Side-chain substitutions in a minibinder against an actinomycete aldolase

The target, a bifunctional 4-hydroxy-2-oxoglutarate aldolase/2-dehydro-3-deoxy-phosphogluconate aldolase from Actinomycetes, has the sequence: MSAEEHVRAGRLVAIIRVPRLTPDDAIALTEVLVDSGVRALEFTLTSRGALAAVAAAVATAKDRATVGAGTVLAEDDVRAAADAGAQFVVSPNVSPPVIRRAEELGLLALPGAYTPTEILTAVDSGARLVKLFPAQPAGVTYLRALLGPLPDVGFVPTGGVGLADVPGFLEAGAVAVALGSSLVKSTGDLDGLRLRARGAVQAACRSGDAH

The starting design, a 63-residue minibinder, has the sequence: PYYPLDEMTVEELVALAEQSTAAELKDMRKSTTDPDILEFLAAMYVARRRQDGEPGTAASFYA

Here is the predicted structure of the unmutated complex.
């Protein structure tokens, strides 16, 4: 299953942005998230030890989930992420060279954009999914407005999104929702993480699945 | 009704929430002050409201 297929199937991206990560931390976080039903994990390169964490998470998740790197700002970051085994890369901005390098290396690019011009620049550069960033405070209303003229763009709202916001964004037409500190608060609270992850996964369940 | 939410395991909380209506989920907020449990309940409440074809937001859970 491709990185894009995992993102679309799970409808969630877990963002791991913590000060530092050991490989053991990455293994433990990955097991809890994947066991809870999260299918996409993004480790931000701002974390000390992030690349080793990506490698450990890839080995732990196997085909159950896709693992990527976040805060990818330069082409060298894309190469470093690919070398660690990342399957997708996430940026806060639209950088055509970063998007094209990711495509060249077979990685899914997930550039962050806010305005229609930025969104279309990302799509024109090859992005198949666009991180709508920051998603709050404009919220679901702004996503609906963008989908009017841009109905074929696959949005992943990111930034300021809480667990209870997930259903509204998905109902509005988001492909998936990215959750950072509302989901992953630290490396040391695995029981809290499991409760939050189970809640997020349930909130991401499609309407009508009870039939 | 009182729910001993703070004493439940994650699996017990999930099972309770899965069996609960939106109205019951909202009522459970009275049984806990744990912010993680409240956030979990809010997410389940919003999901259930929208499954029922009704508007639901985090704000409506706490109202």

The site is largely helical. One stretch of the target presents Leu163, Ala164, Pro167, Gly168 and Glu171, while another sets Leu195 and Gly199 among Arg194, Arg196, Arg198 and Gln202. The binder lays helix 3 across both stretches and rests helix 1 near Leu195 and Arg198. Throughout, residues numbered up to 63 belong to the binder and higher numbers to the target.

All structures and outcomes here are computational predictions, untested by experiment. Each variant is built on, and compared with, the best design so far, called the incumbent.

The first variant is E11R+I37E+V46E. Glu11, in helix 1, forms a salt bridge with Arg198, while in helix 3 Ile37 grazes Leu195 and Val46 rests on Pro167. On assessment, the binder is predicted to underperform the incumbent. No reliable pose emerges, but an arginine facing Arg198 and carboxylates beside nonpolar side chains are all plausible liabilities.

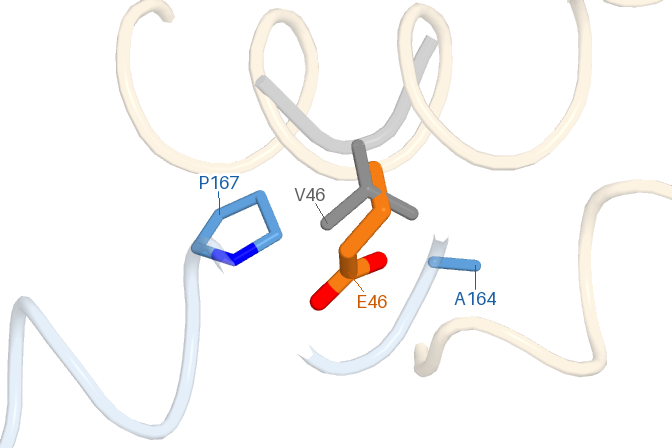
V46E beside target Ala164 and Pro167, with the old side chain in gray, the new one in orange and target residues in blue. Each close-up shows one of several predicted models, with close polar atoms joined by dashes; some don't hold up in repeat predictions, and the text doesn't count them.

Q51N shortens a helix 3 amide that only brushes Ser207, in a target loop. It probably makes little difference to predicted binding, and the starting design is retained. Asn51 lies against Ser207 and hydrogen bonds to it, but such a bond may do little more than replace one made with water.

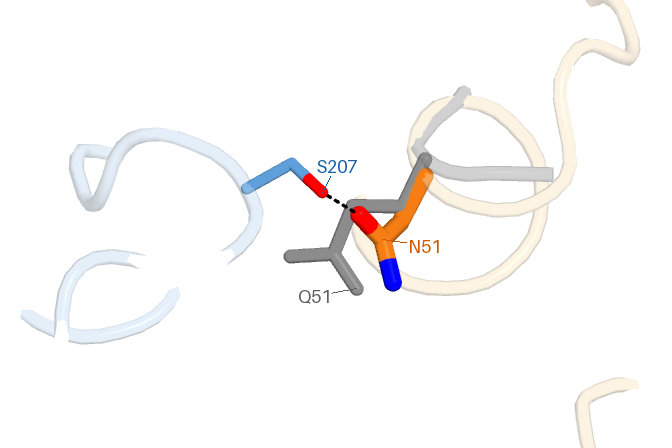
Q51N beside target Ser207.

L13I+A42V+A58Y alters Leu13, which sits against Leu195, and enlarges alanines in helices 3 and 4 that skim Ala164. The combination is expected to weaken the complex greatly. The binder cannot be placed with confidence. The β-branched residues may suit their helices poorly, or the tyrosine may crowd the surface around Ala164.

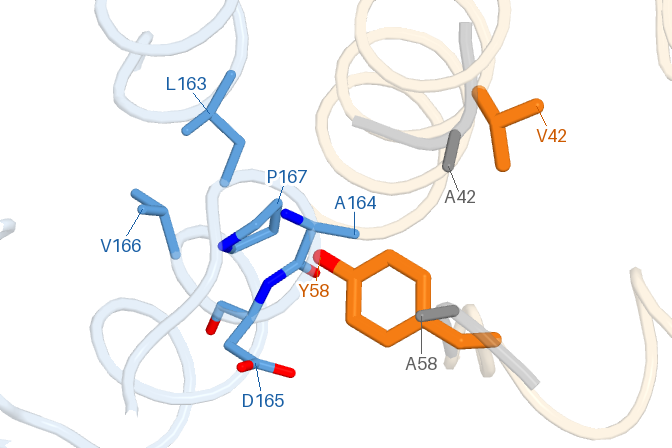
A58Y and A42V, with the variant laid onto the earlier design's pose, near target Leu163, Ala164 and Pro167.

In E18H+F40N+M44N, the outgoing Phe40 covers Leu195 and Gly199, Met44 leans on Gln202, and Glu18 just reaches Gln202 from helix 1. When evaluated, this binder is predicted to bind more weakly than the incumbent. Its pose is uncertain, although small amides in the middle of helix 3 would presumably sacrifice nonpolar contact.

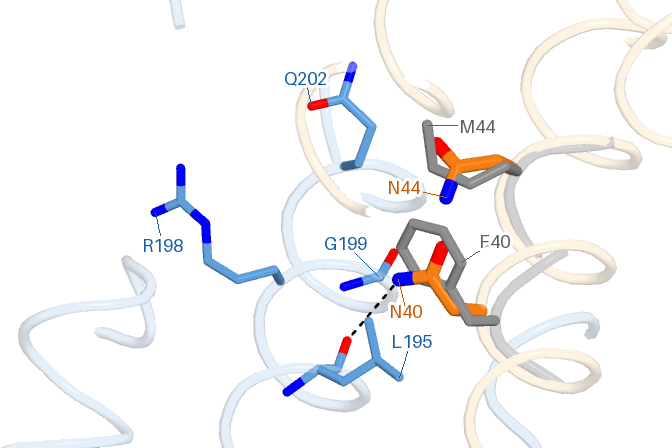
F40N and M44N near target Leu195, Gly199 and Gln202.

A58L enlarges the helix 4 alanine at the edge of Ala164. Against the incumbent, the variant roughly ties on predicted affinity and is not kept. Leu58 makes fuller contact with Ala164, and Glu18 gains a hydrogen bond to Gln202. There seems to be room for leucine here, but little reward for filling it.

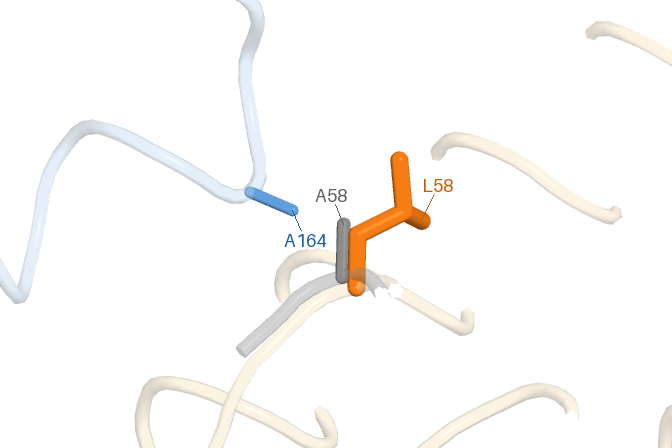
A58L beside target Ala164.

E11L+F40Y+A47K replaces the glutamate paired with Arg198, the ring over Leu195 and Gly199, and a helix 3 alanine lightly touching Pro167, Gln202 and Ala203. The modelled binder underperforms the incumbent. Without a dependable pose the cause is open, though leucine cannot form the salt bridge and lysine may not fit the space around Ala47.

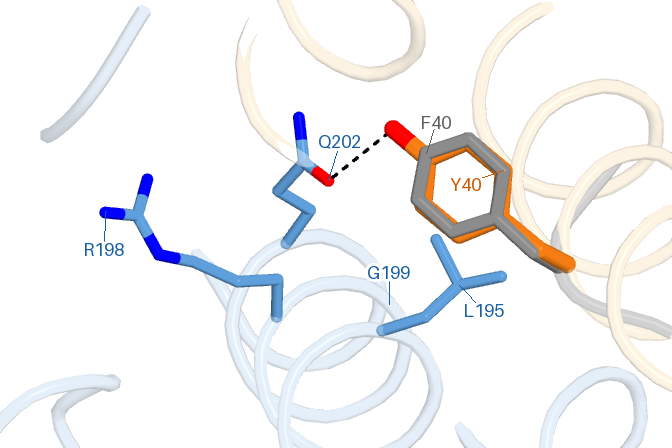
F40Y near target Leu195, Arg198, Gly199 and Gln202.

M44V puts a short, branched side chain in place of the methionine on Gln202. It is predicted to improve binding, and the variant becomes the incumbent. Val44 meets the same glutamine, so the contacts alone do not explain the gain. Valine may supply that packing with less flexibility to lose on binding.

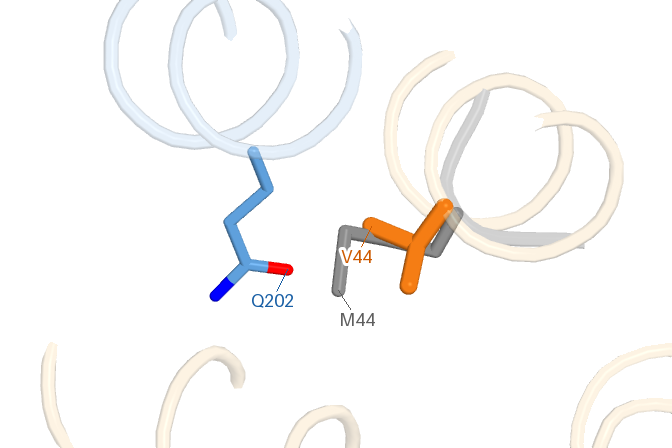
M44V beside target Gln202.

R50F+Q51N+A58S follows. Arg50, in helix 3, lies over Pro167 and Gly168 and forms a salt bridge with Glu171, while sitting near the like charge of Arg144. Gln51 now rests on Ser207, and Ala58 grazes Ala164. The set is expected to strengthen the complex greatly, and all three substitutions are carried forward. Phe50 covers Pro167, Gly168 and Glu171, whereas Asn51 and Ser58 keep their predecessors' contacts. The ring is the likeliest contributor, since proline and glycine offer a shallow surface suited to an aromatic face, but this variant does not isolate it.

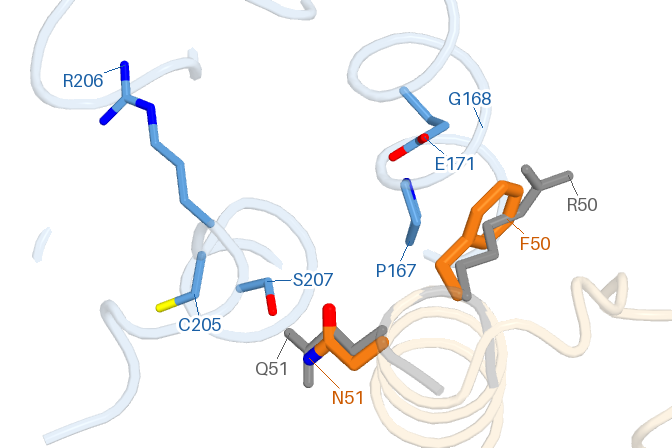
R50F and Q51N near target Pro167, Gly168, Glu171 and Ser207.

L13W introduces an indole where the helix 1 leucine meets Leu195. On evaluation, this binder is predicted to bind far more weakly than the incumbent. No convincing arrangement of the complex is found. As the substitution stands alone, the loss belongs to position 13, where tryptophan is probably too bulky.

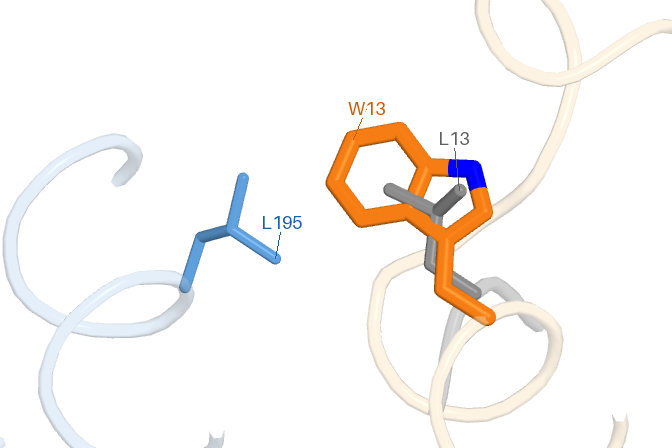
L13W beside target Leu195.

E39D+F40Y+F50R lies wholly in helix 3. Glu39 has marginal contact with Leu163, Ser182, Lys185 and Arg196, Phe40 covers Leu195 and Gly199, and Phe50 covers Pro167, Gly168 and Glu171. Against the incumbent, the variant loses heavily on predicted affinity. Asp39 only brushes Leu163, Tyr40 adds packing and a hydrogen bond to Gln202, and Ile37 loses its packing against Leu195. Arg50 regains the salt bridge to Glu171, so the added polar contacts apparently fail to repay the lost nonpolar ones.

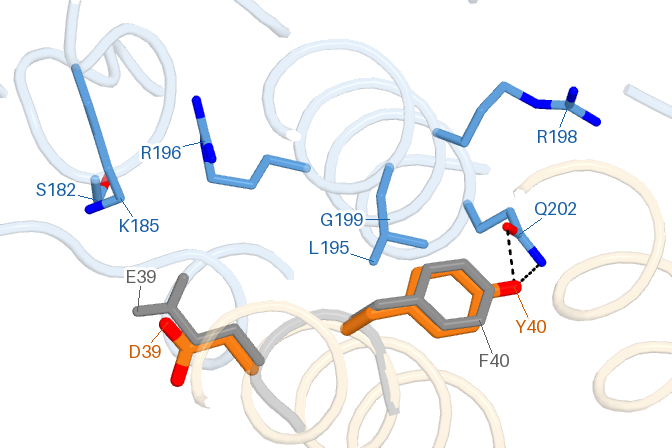
F40Y and E39D near target Lys185, Leu195, Arg196 and Gln202.

V46T+F50R+D52N changes the valine and phenylalanine that share Pro167, along with a helix 3 aspartate lacking any persistent target contact. Assessment predicts that the binder falls far short of the incumbent. Thr46 still meets Pro167, Arg50 pairs with Glu171, Asn52 stays unengaged, and Ile37 again loosens from Leu195. The recurrence of F50R suggests that this patch prefers a ring to an ion pair, although the threonine hydroxyl may add to the cost.

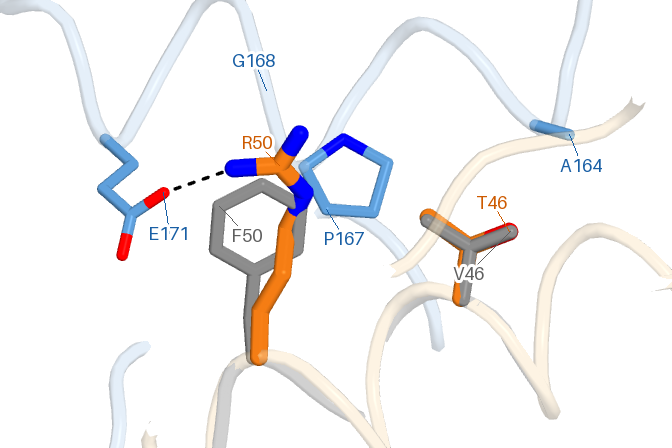
F50R and V46T near target Pro167, Gly168 and Glu171.

E11Q+I37V+E39M neutralizes the salt-bridge partner of Arg198, trims the isoleucine now seated on Leu195, and replaces the loosely engaged Glu39. It is predicted to impair binding severely. Gln11 scarcely reaches Arg198, Val37 stays on Leu195, and Met39 settles against Leu163. Removing two negative charges opposite an arginine-rich surface is a plausible cause, as is the smaller side chain at 37.

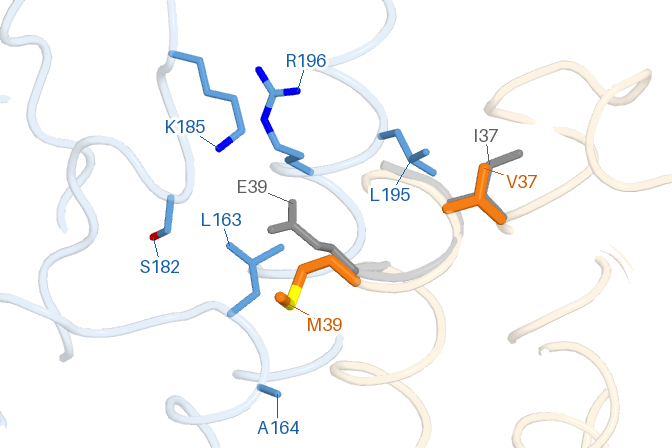
E39M and I37V near target Leu163, Lys185, Leu195 and Arg196.

E39D+F40Y+G56A changes the glutamate skimming Leu163 and its polar neighbours, the ring on Leu195 and Gly199, and a loop glycine with no lasting target contact. It is expected to strengthen the complex, and the variant becomes the incumbent. Tyr40 keeps the ring's contacts while packing against and hydrogen bonding to Gln202. Asp39 grazes Leu163, and Ala56 remains unengaged. The gain could come from the tyrosine, the shorter acid or a stiffer loop. Because E39D+F40Y fares so badly when joined to F50R, suspicion of Arg50 grows.

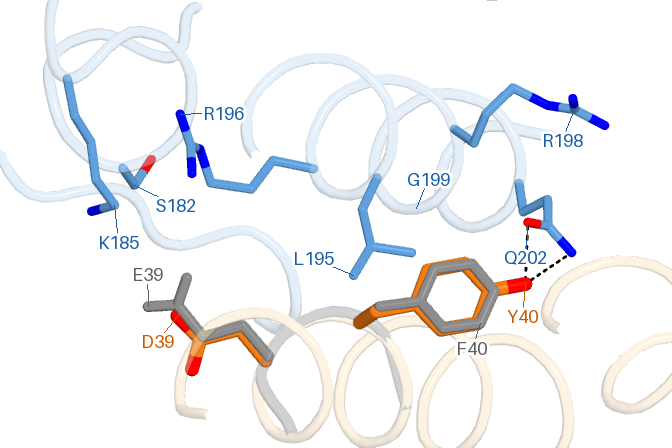
F40Y and E39D near target Lys185, Leu195, Gly199 and Gln202.

V10W+E11D+A42L affects Val10, which nestles against Arg194, Leu195 and Arg198 from helix 1, and Ala42, at the margin of Ala164. It also shortens Glu11, which has no stable target contact in this incumbent. The evaluated binder is predicted to bind far more weakly. Its pose is unresolved, but crowding by tryptophan or leucine seems more likely than an effect of the shorter acid.

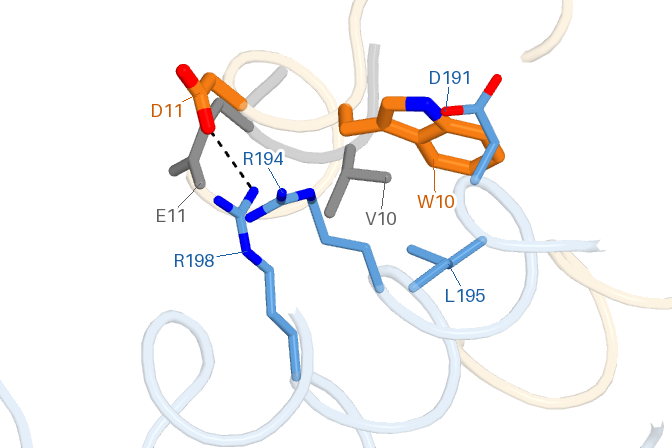
V10W and E11D near target Asp191, Arg194, Leu195 and Arg198.

V14F+F50R+S58A replaces the helix 1 valine on Arg198, the ring over Pro167, Gly168 and Glu171, and the serine bordering Ala164. Against the incumbent, the variant loses by a wide margin on computed affinity. Phe14 reaches both Leu195 and Arg198, Arg50 bridges to Glu171, and Ala58 stays peripheral. Packing shifts elsewhere: Tyr40 trades Gln202 for Arg198, Ala43 gains Gly199, Val10 loses Leu195, and Ala47 loses Ala203. Arg50 is again suspect, though the larger residue at 14 may also displace the binder.

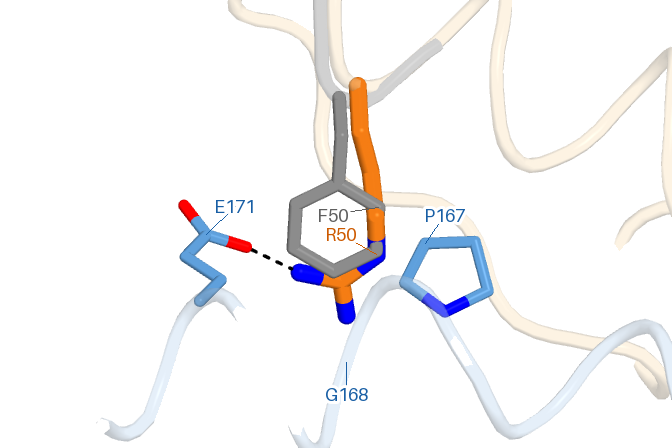
F50R beside target Pro167, Gly168 and Glu171.

D36Q+Y40S+A43W alters helix 3, where Asp36 forms a salt bridge with Arg196 close to the like charge of Asp189, Tyr40 spans Leu195, Gly199 and Gln202, and Ala43 sits on Leu163. The binder is predicted to underperform the incumbent greatly. No trustworthy pose is obtained, and the missing charge, the missing ring and the bulk at 43 could each contribute.

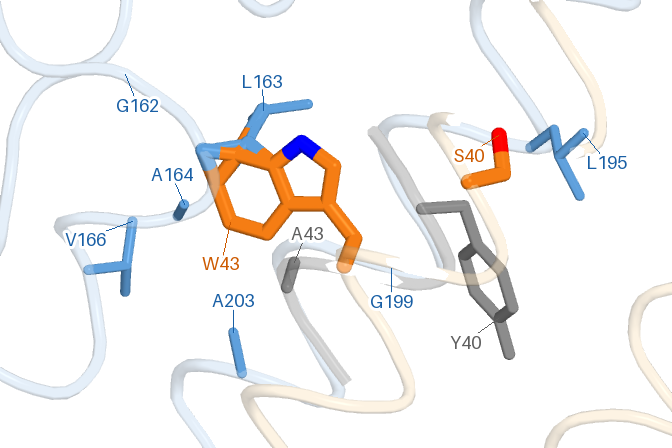
A43W and Y40S near target Leu163, Leu195, Gly199 and Ala203.

The best design overall therefore carries E39D+F40Y+M44V+R50F+Q51N+G56A+A58S. Its interface is confidently modelled, and it is predicted to bind far better than the starting design. Its sequence is: PYYPLDEMTVEELVALAEQSTAAELKDMRKSTTDPDILDYLAAVYVARRFNDGEPATSASFYA

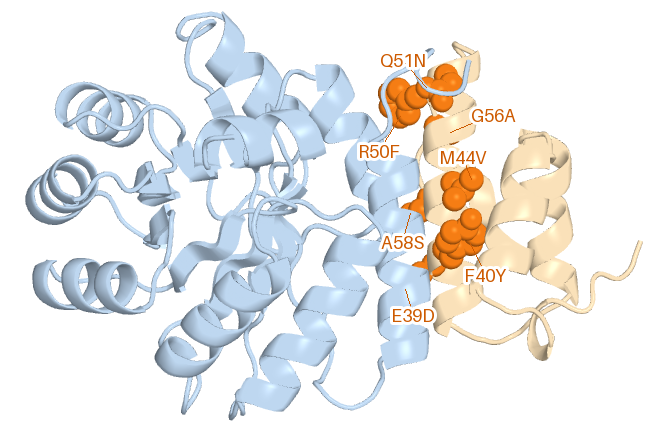
The final complex, with the target in pale blue, the binder in pale orange and side chains that differ from the start as orange spheres.

The predictions favor a binder that presents two aromatic rings from helix 3, each over a target glycine. Phenylalanine at 50 covers Pro167, Gly168 and Glu171, and every variant restoring arginine there is predicted to be far worse, albeit always alongside other substitutions. At 40, a ring covers Leu195 and Gly199, with tyrosine also reaching Gln202. Compact nonpolar residues fill the space between: valine is preferred to methionine at 44, and Ala43, Val46 and Ala47 meet Leu163, Pro167 and Ala203, respectively.

Around target Leu195 and Arg198, the favored design keeps the moderately sized aliphatic residues Val10, Leu13, Val14 and Ile37. It also pairs Asp36 with Arg196 and retains acids at 11 and 39, although their separate value is untested. Positions 51 and 58 appear more permissive, with added contacts bringing no clear predicted gain. The predictions argue directly against tryptophan at 13 and, less cleanly, against bulky residues at 10, 14, 42 and 43, small polar residues at 40, and polar or charged groups facing Pro167.